A tryptophan near the C-terminus marked this site on the target, a vertebrate KH type-2 domain-containing protein. It lay in a hydrophobic tail that ended in phenylalanine, and both chains of the starting antibody Fv touched it.

Target sequence: MAVQISKKRKFVADGIFKAELNEFLTRELAEDGYSGVEVRVTPTRTEIIILATRTQNVLGEKGRRIRELTAVVQKRFGFPEGSVEVRDGWVIF

Starting design: VH: EVQLVQSGAEVKKPGSSVKVSCKASGGTFSNYGYSWVRQAPGQGLEWMGGIILDFGKINYAQKFQGRVTITADESTSTAYMELSSLRSEDTAVYYCARGNIIEHVIDSWGQGTLVTVSS VL: NFMLTQPHSVSESPGKTVTISCTRSSGSIGEAYVYWYQQRPGSAPTTVIYRNDERFSGVPDRFSGSIDSSSNSASLTISGLKTEDEADYYCQSDDVSSESAVFGGGTKLTVL

This is the structural model for those sequences.
Amino acid sequence: MAVQISKKRKFVADGIFKAELNEFLTRELAEDGYSGVEVRVTPTRTEIIILATRTQNVLGEKGRRIRELTAVVQKRFGFPEGSVEVRDGWVIF
Amino acid sequence: EVQLVQSGAEVKKPGSSVKVSCKASGGTFSNYGYSWVRQAPGQGLEWMGGIILDFGKINYAQKFQGRVTITADESTSTAYMELSSLRSEDTAVYYCARGNIIEHVIDSWGQGTLVTVSS
Amino acid sequence: NFMLTQPHSVSESPGKTVTISCTRSSGSIGEAYVYWYQQRPGSAPTTVIYRNDERFSGVPDRFSGSIDSSSNSASLTISGLKTEDEADYYCQSDDVSSESAVFGGGTKLTVL
Repeated sequence: MAVQISKKRKFVADGIFKAELNEFLTRELAEDGYSGVEVRVTPTRTEIIILATRTQNVLGEKGRRIRELTAVVQKRFGFPEGSVEVRDGWVIF
Repeated sequence: EVQLVQSGAEVKKPGSSVKVSCKASGGTFSNYGYSWVRQAPGQGLEWMGGIILDFGKINYAQKFQGRVTITADESTSTAYMELSSLRSEDTAVYYCARGNIIEHVIDSWGQGTLVTVSS
Repeated sequence: NFMLTQPHSVSESPGKTVTISCTRSSGSIGEAYVYWYQQRPGSAPTTVIYRNDERFSGVPDRFSGSIDSSSNSASLTISGLKTEDEADYYCQSDDVSSESAVFGGGTKLTVL
């Protein structure tokens, strides 16, 4: 698991990972004005910043939807628990 | 703490162009959006457009579409707004504002740049 | 495309409470966050409230923001008014359909 975790962190920096993540999010957020994703690797975790015009829809009631998105991304891309966080970005102003 | 320092006041003739700069000092330039807001004398705030550097996304207010160009130079931590085909009604104070795209907040405003358009 | 309508001016005595309204002309006020900015004469704006009801750093807790879906409006409420609160106040929200920021017309607050 440790080797696969390190490989996943390198894969997160890889352009292939970003392309796969973008395709997944395009489908999931099709009705939310999705326009892009940025991946930022910090010493403690990977932050995934979603740009969508309908920010409040992406966040969901009390942040529920964005926490669900975080969980889905964690599971689908093999991130260890707590090593990834999905954030909504401000795209208009 | 970041400070946004804008270029100095300008006096322009109708039909010319002006380019206002906004330099971010004391902080990071990336991971932010930079917007331009103007205020004619005695009037309210009017959004002109903005840029998000990391995503290459630029939005322009429809009123200024075709006359305004917003750019940025990451190497100098400077955002720019250029307004062409100037008219007397473009006389205003032009502000830059920095938005934290993650926190959804404008966390800094420049001091403003007075542009006077007169013959 | 929508407008944000604010009263042109409001006034109230020191120590009292004032509420400044911001009404969205079409579409739902809840579609995008609402922001509030303060501008004192001769100065650049400063952020007071962001994301409907969050106070910016350094803003006293007597400033609060709220959303009212039934009237399709946002409000800035200032309690315990001080003379230093005398300023122009602007609401702002994003028009998602046109990808534009929209400012209200501004409200001049006088504290007498």

Antibody residues carry HC or LC for the heavy or light chain, and all others are the target's. Numbering is sequential along each chain, making those tail residues Trp90 and Phe93. All structures and binding changes here were computed, and none was measured.

## Variant 1: HC 104 and 106, LC 94

Consider HC H104L, HC I106M and LC D94V, which together were predicted to worsen binding greatly. In CDR-H3, HC His104 had hydrogen-bonded to Asp88, and HC Ile106 had rested against Trp90 and Phe93. In CDR-L3, LC Asp94 had hydrogen-bonded to Trp90. Leucine and valine side chains cannot make such bonds, a plausible cost, but the variant could not be placed reliably on the target. The starting design remained the incumbent.

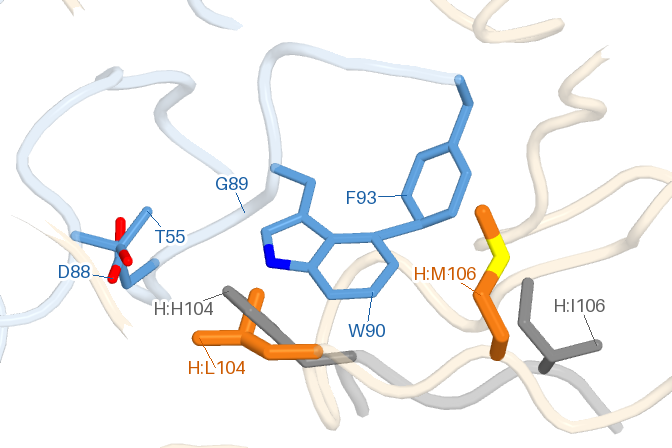
HC H104L and HC I106M, with old side chains in gray, new ones in orange, and target residues including Asp88, Trp90 and Phe93 in blue. The close-ups each come from a single predicted structure, whose polar contacts are dashed; some don't hold up in repeat predictions, and the text doesn't count them.

## Variant 2: HC 54, LC 96 and 97

HC D54S, LC V96L and LC S97D improved predicted binding. In CDR-L3, LC Asp97 formed a salt bridge with Arg54, where serine had made no lasting contact. LC Leu96 kept valine's contacts with Thr53 and Arg54 but lost Ile92, while HC 54 in CDR-H2 stayed peripheral. The new charge pair was the likeliest contributor, though it was not tested alone. All three mutations were carried forward.

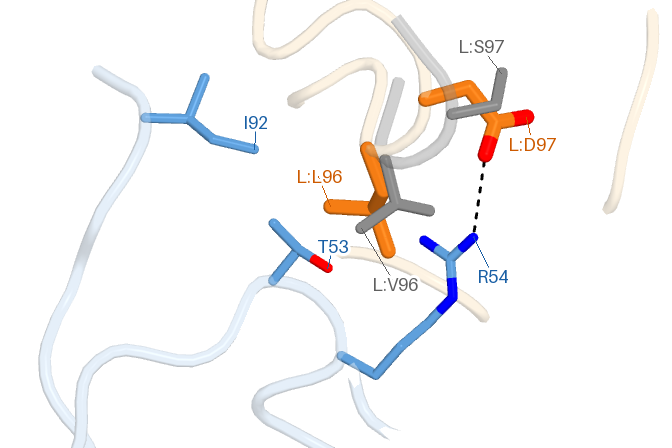
LC V96L and LC S97D beside target Thr53, Arg54 and Ile92.

## Variant 3: LC 31, 35 and 94

LC E31A, LC Y35F and LC D94F: a far worse binder in the prediction. In CDR-L1, LC Glu31 had only grazed Gln56, whereas LC Tyr35 had lain against Trp90. Phenylalanine at LC 94 added bulk and removed that tryptophan's hydrogen-bond partner. This may have mattered most, but no dependable structure emerged to confirm it.

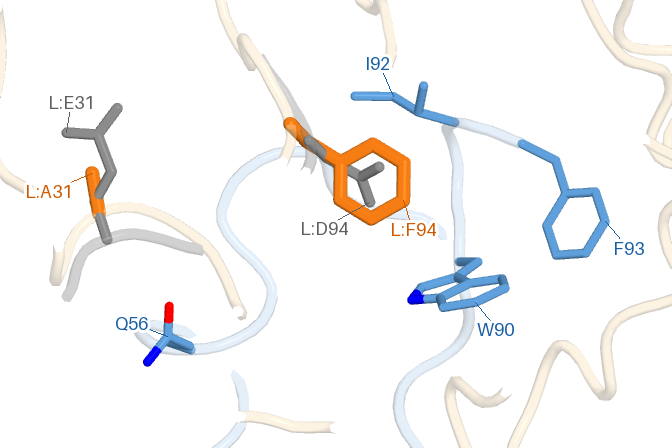
LC D94F and LC E31A with target Gln56, Trp90, Ile92 and Phe93.

## Variant 4: HC 31 and 59, LC 30

Consider HC N31Q, HC N59M and LC G30N, which left computed binding about the same. HC Gln31 in CDR-H1 preserved the contacts with Arg40, and LC 30 still only brushed Gln56. In CDR-H2, HC Met59 exchanged asparagine's hydrogen bonds to the Val91 and Ile92 backbone for packing against those residues. Further packing appeared at Gly36 and Phe93, so gains may have balanced losses. The incumbent stayed.

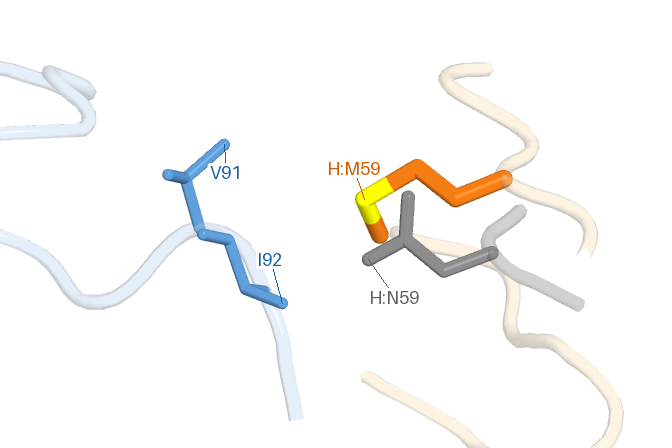
HC N59M next to target Val91 and Ile92.

## Variant 5: HC 99

HC G99A strengthened modelled binding. Glycine at this CDR-H3 position had no stable contact with the target, but alanine's methyl group reached both Trp90 and Phe93, probably filling a small hydrophobic gap. Elsewhere, HC Phe55 gained contact with Gly36 and HC Val37 lost Phe93. This variant became the incumbent.

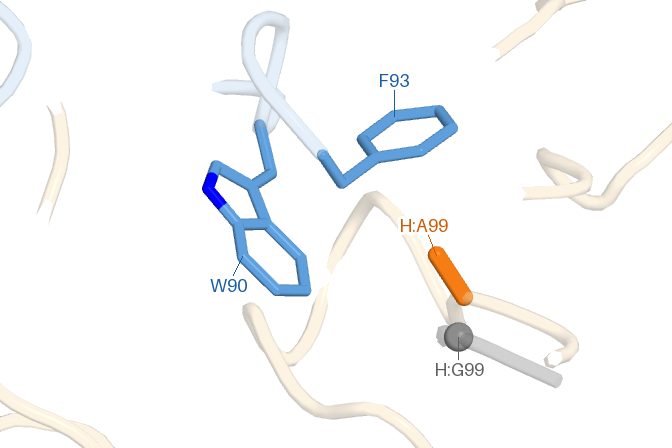
HC G99A with target Trp90 and Phe93.

## Variant 6: HC 35, LC 30 and 96

HC S35D, LC G30E and LC L96F: a much poorer predicted binder. No trustworthy complex was obtained, leaving only the old contacts as a guide. HC Ser35 in CDR-H1 had touched Phe93, where aspartate would probably bury a charge against an aromatic ring. Phenylalanine at LC 96 may also have crowded Arg54, while LC Gly30 had scarcely reached Gln56.

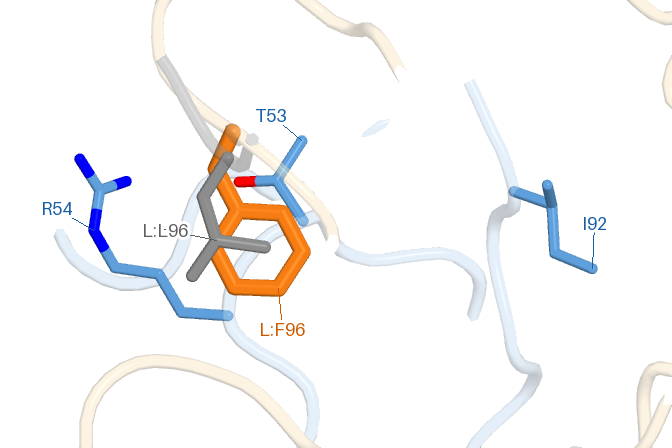
LC L96F near target Thr53, Arg54 and Ile92.

## Variant 7: LC 96

Consider LC L96W, which alone sharply worsened predicted binding. Tryptophan kept leucine's contact with Arg54 and added packing and a hydrogen bond at Thr53. However, LC Asp97 lost its salt bridge to Arg54, and LC Glu99 lost Thr53 and Ile92. The large ring apparently made its own contacts at the expense of its neighbours'.

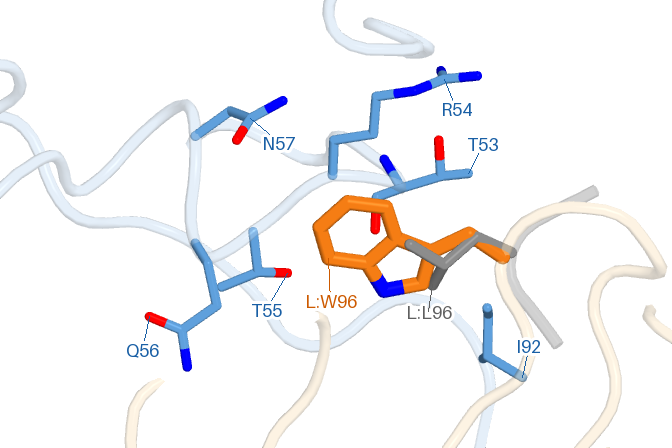
LC L96W among target residues including Thr53, Arg54 and Ile92.

## Variant 8: HC 31 and 35, LC 96

HC N31D, HC S35L and LC L96F greatly weakened computed binding. HC Asp31 added a salt bridge to Arg40, but HC Leu35 lost serine's contact with Phe93. At LC 96, contact shifted from Arg54 to Thr53 and Phe93, and LC Glu99 again came away from the target. Poor fit of the larger side chains probably outweighed any benefit from the charge pair.

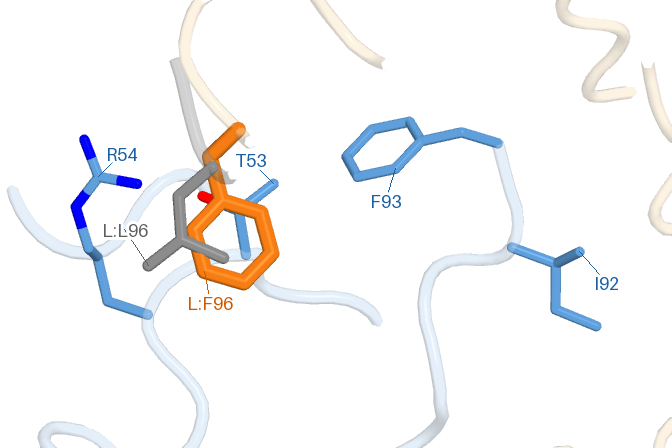
LC L96F with target Thr53, Arg54, Ile92 and Phe93.

## Variant 9: HC 104

HC H104N: a far worse binder as modelled. Histidine had nestled against Thr55, Asp88, Gly89 and Trp90, hydrogen-bonding to both the side chain and backbone of Asp88. Asparagine retained only the Trp90 contact, and new hydrogen bonds from the LC backbone to Gln56 did not compensate. Polarity alone seemed insufficient without the reach and shape of the imidazole ring.

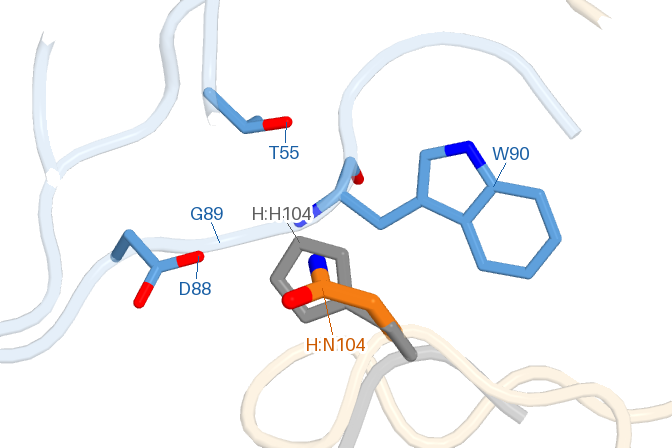
HC H104N beside target Thr55, Asp88, Gly89 and Trp90.

## Variant 10: HC 105, LC 31 and 96

Consider HC V105M, LC E31N and LC L96W, which were expected to reduce binding severely. HC 105 and LC 31 remained at the fringes of Trp90 and Gln56, respectively. LC Trp96 met Thr53 and Ile92 instead of Arg54, and the LC Asp97 salt bridge disappeared again. Given variant 7, tryptophan could have accounted for the loss by itself.

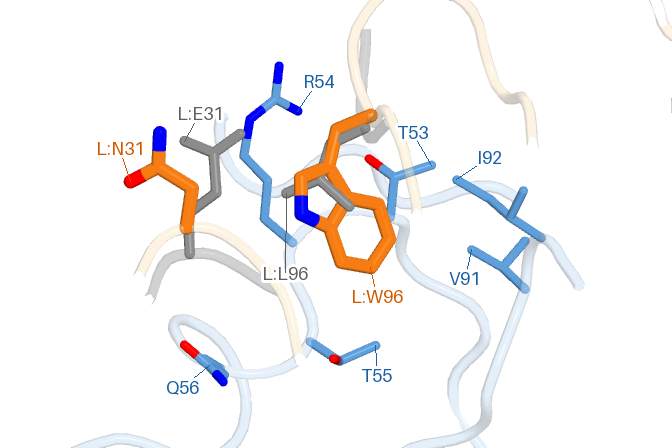
LC L96W and LC E31N with target residues including Thr53, Arg54, Gln56 and Ile92.

## Variant 11: HC 99

HC A99I weakened predicted binding by a wide margin. Isoleucine touched Trp90 and Phe93 just as alanine had, so the contacts did not explain the result. A reasonable inference was that the space admitted a methyl group but not a larger, branched side chain.

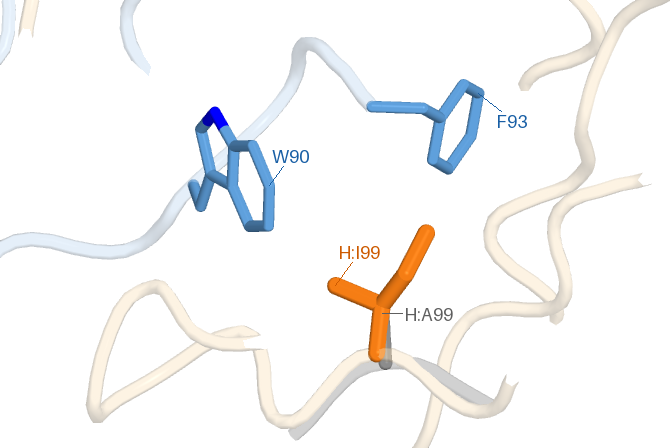
HC A99I with target Trp90 and Phe93.

## Variant 12: HC 54 and 99, LC 94

HC S54D, HC A99G and LC D94N: a worse binder by computation. HC Asp54 gained a salt bridge to Arg40, although the one between HC Glu103 and Arg87 was lost. HC Gly99 gave up alanine's aromatic packing, and LC Asn94 lost the hydrogen bond to Trp90 despite matching aspartate in size. A looser fit around the tail was a plausible cause.

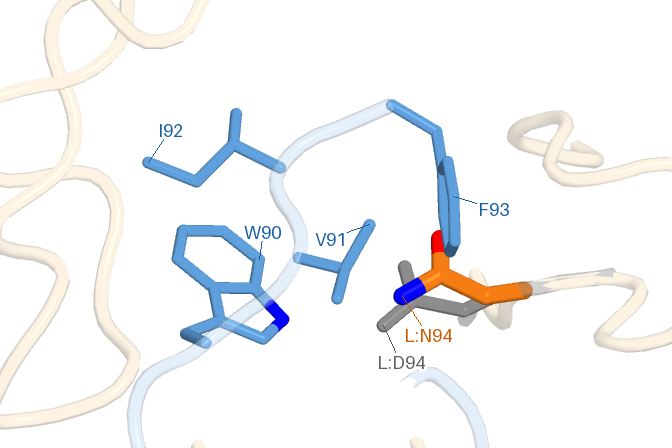
LC D94N alongside target Trp90, Val91, Ile92 and Phe93.

## Variant 13: LC 100

Consider LC S100A, which left predicted binding essentially unchanged. Serine and alanine alike only skimmed Ile92 from CDR-L3, suggesting that the hydroxyl contributed little. The mutation was not kept.

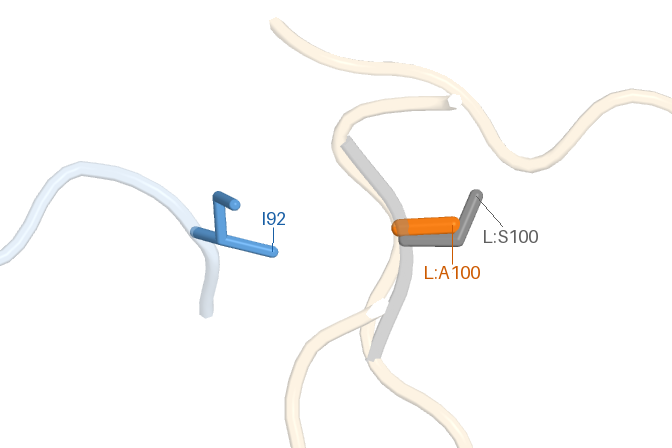
LC S100A near target Ile92.

## Variant 14: HC 99, LC 95 and 96

HC A99G, LC D95N and LC L96V greatly weakened modelled binding. HC Gly99 again lost the packing against Trp90 and Phe93, and HC Asn31 lost Arg40. LC 95 stayed marginal to Ile92, while LC Val96 added Thr53 and Ile92 to its Arg54 contact. The missing HC methyl probably contributed, though the contacts did not clearly explain so large a drop.

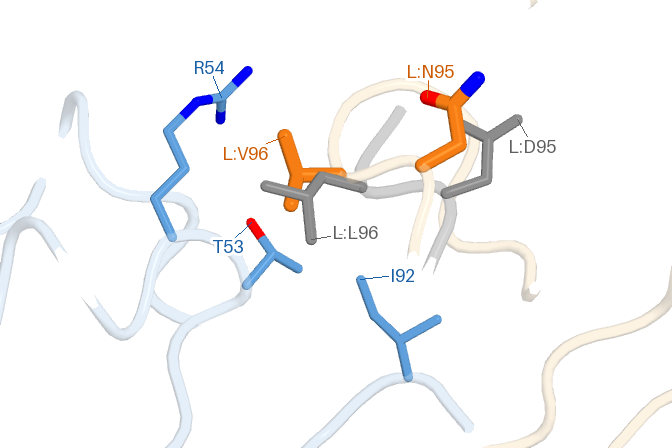
LC L96V and LC D95N with target Thr53, Arg54 and Ile92.

## Variant 15: HC 55 and 104, LC 99

HC F55Y, HC H104Y and LC E99T: a far weaker predicted binder. HC Phe55 had covered Gly36, Val37, Glu38 and Leu51 on the target's strands, and LC Glu99 had touched Thr53 and Ile92. Tyrosine at HC 104 was probably too long to reproduce histidine's bonds to Asp88. With the binding orientation uncertain, however, no single mutation could be blamed.

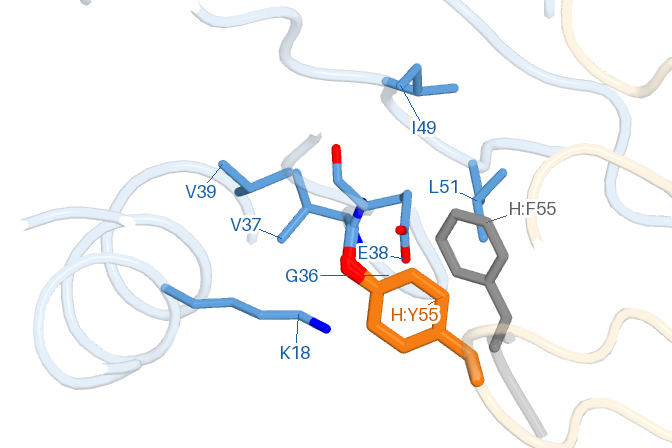
HC F55Y with target residues including Gly36, Val37, Glu38 and Leu51.

## Variant 16: HC 31 and 57, LC 96

HC N31R, HC K57I and LC L96V improved computed binding. HC Ile57 in CDR-H2 kept lysine's contact with Val91 and added target Ser35, while LC Val96 reached Thr53 as well as Arg54. HC Arg31 still lay against Arg40, but lost a backbone hydrogen bond and brought like charges together. Better nonpolar packing may have outweighed that repulsion, though none of the mutations was isolated. All three were kept.

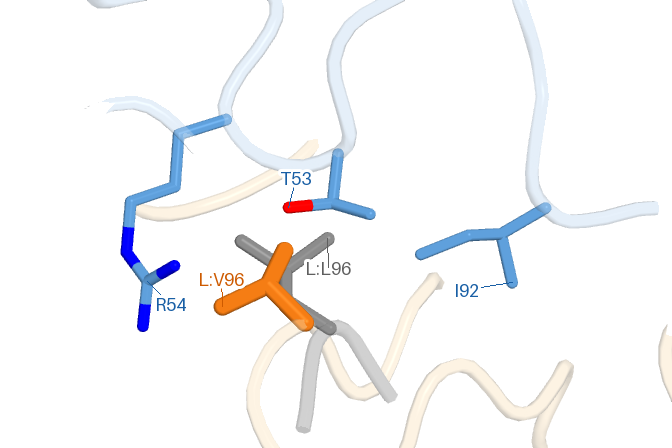
LC L96V beside target Thr53, Arg54 and Ile92.

## The best design and what the target favored

Variant 16 was the best overall, predicted to bind far better than the start, with a confidently modelled interface. It carried HC N31R, D54S, K57I and G99A, plus LC S97D, while LC 96 had returned to valine.

Final design: VH: EVQLVQSGAEVKKPGSSVKVSCKASGGTFSRYGYSWVRQAPGQGLEWMGGIILSFGIINYAQKFQGRVTITADESTSTAYMELSSLRSEDTAVYYCARANIIEHVIDSWGQGTLVTVSS VL: NFMLTQPHSVSESPGKTVTISCTRSSGSIGEAYVYWYQQRPGSAPTTVIYRNDERFSGVPDRFSGSIDSSSNSASLTISGLKTEDEADYYCQSDDVDSESAVFGGGTKLTVL

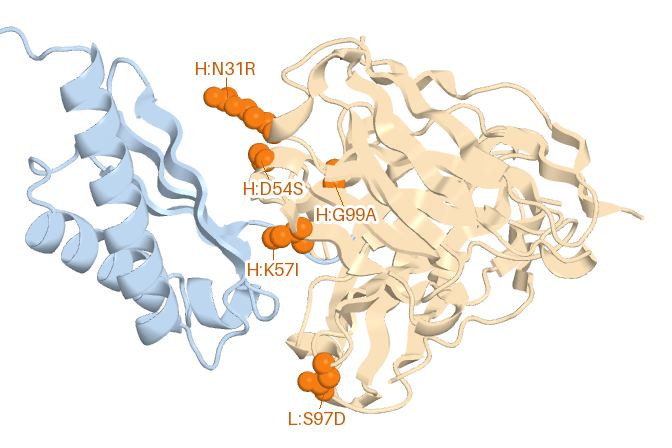
The whole final complex, with the target in pale blue, the binder in pale orange, and side chains that differ from the start as orange spheres.

The predictions favored a close hydrophobic fit around Trp90 and Phe93, supported by well-placed polar groups. The clearest preferences, each from single mutations, were alanine over glycine or isoleucine at HC 99, and histidine over asparagine at HC 104, facing Asp88. Combined mutations gave less direct support for aspartate at LC 94 to accept Trp90's hydrogen bond, a small serine at HC 35 beside Phe93, aspartate at LC 97 opposite Arg54, and isoleucine at HC 57 against Val91. The best design also retained HC Phe55 over the strands, the HC Ile101 backbone bond to Trp90, and the HC Glu103 salt bridge to Arg87, none of them tested separately.

At LC 96 the predictions favored valine or leucine, and every variant with an aromatic residue there fared far worse. They also argued against replacing HC His104 or LC Asp94, adding charge or bulk at HC 35, and enlarging a side chain to gain contacts when doing so displaced those of its neighbours.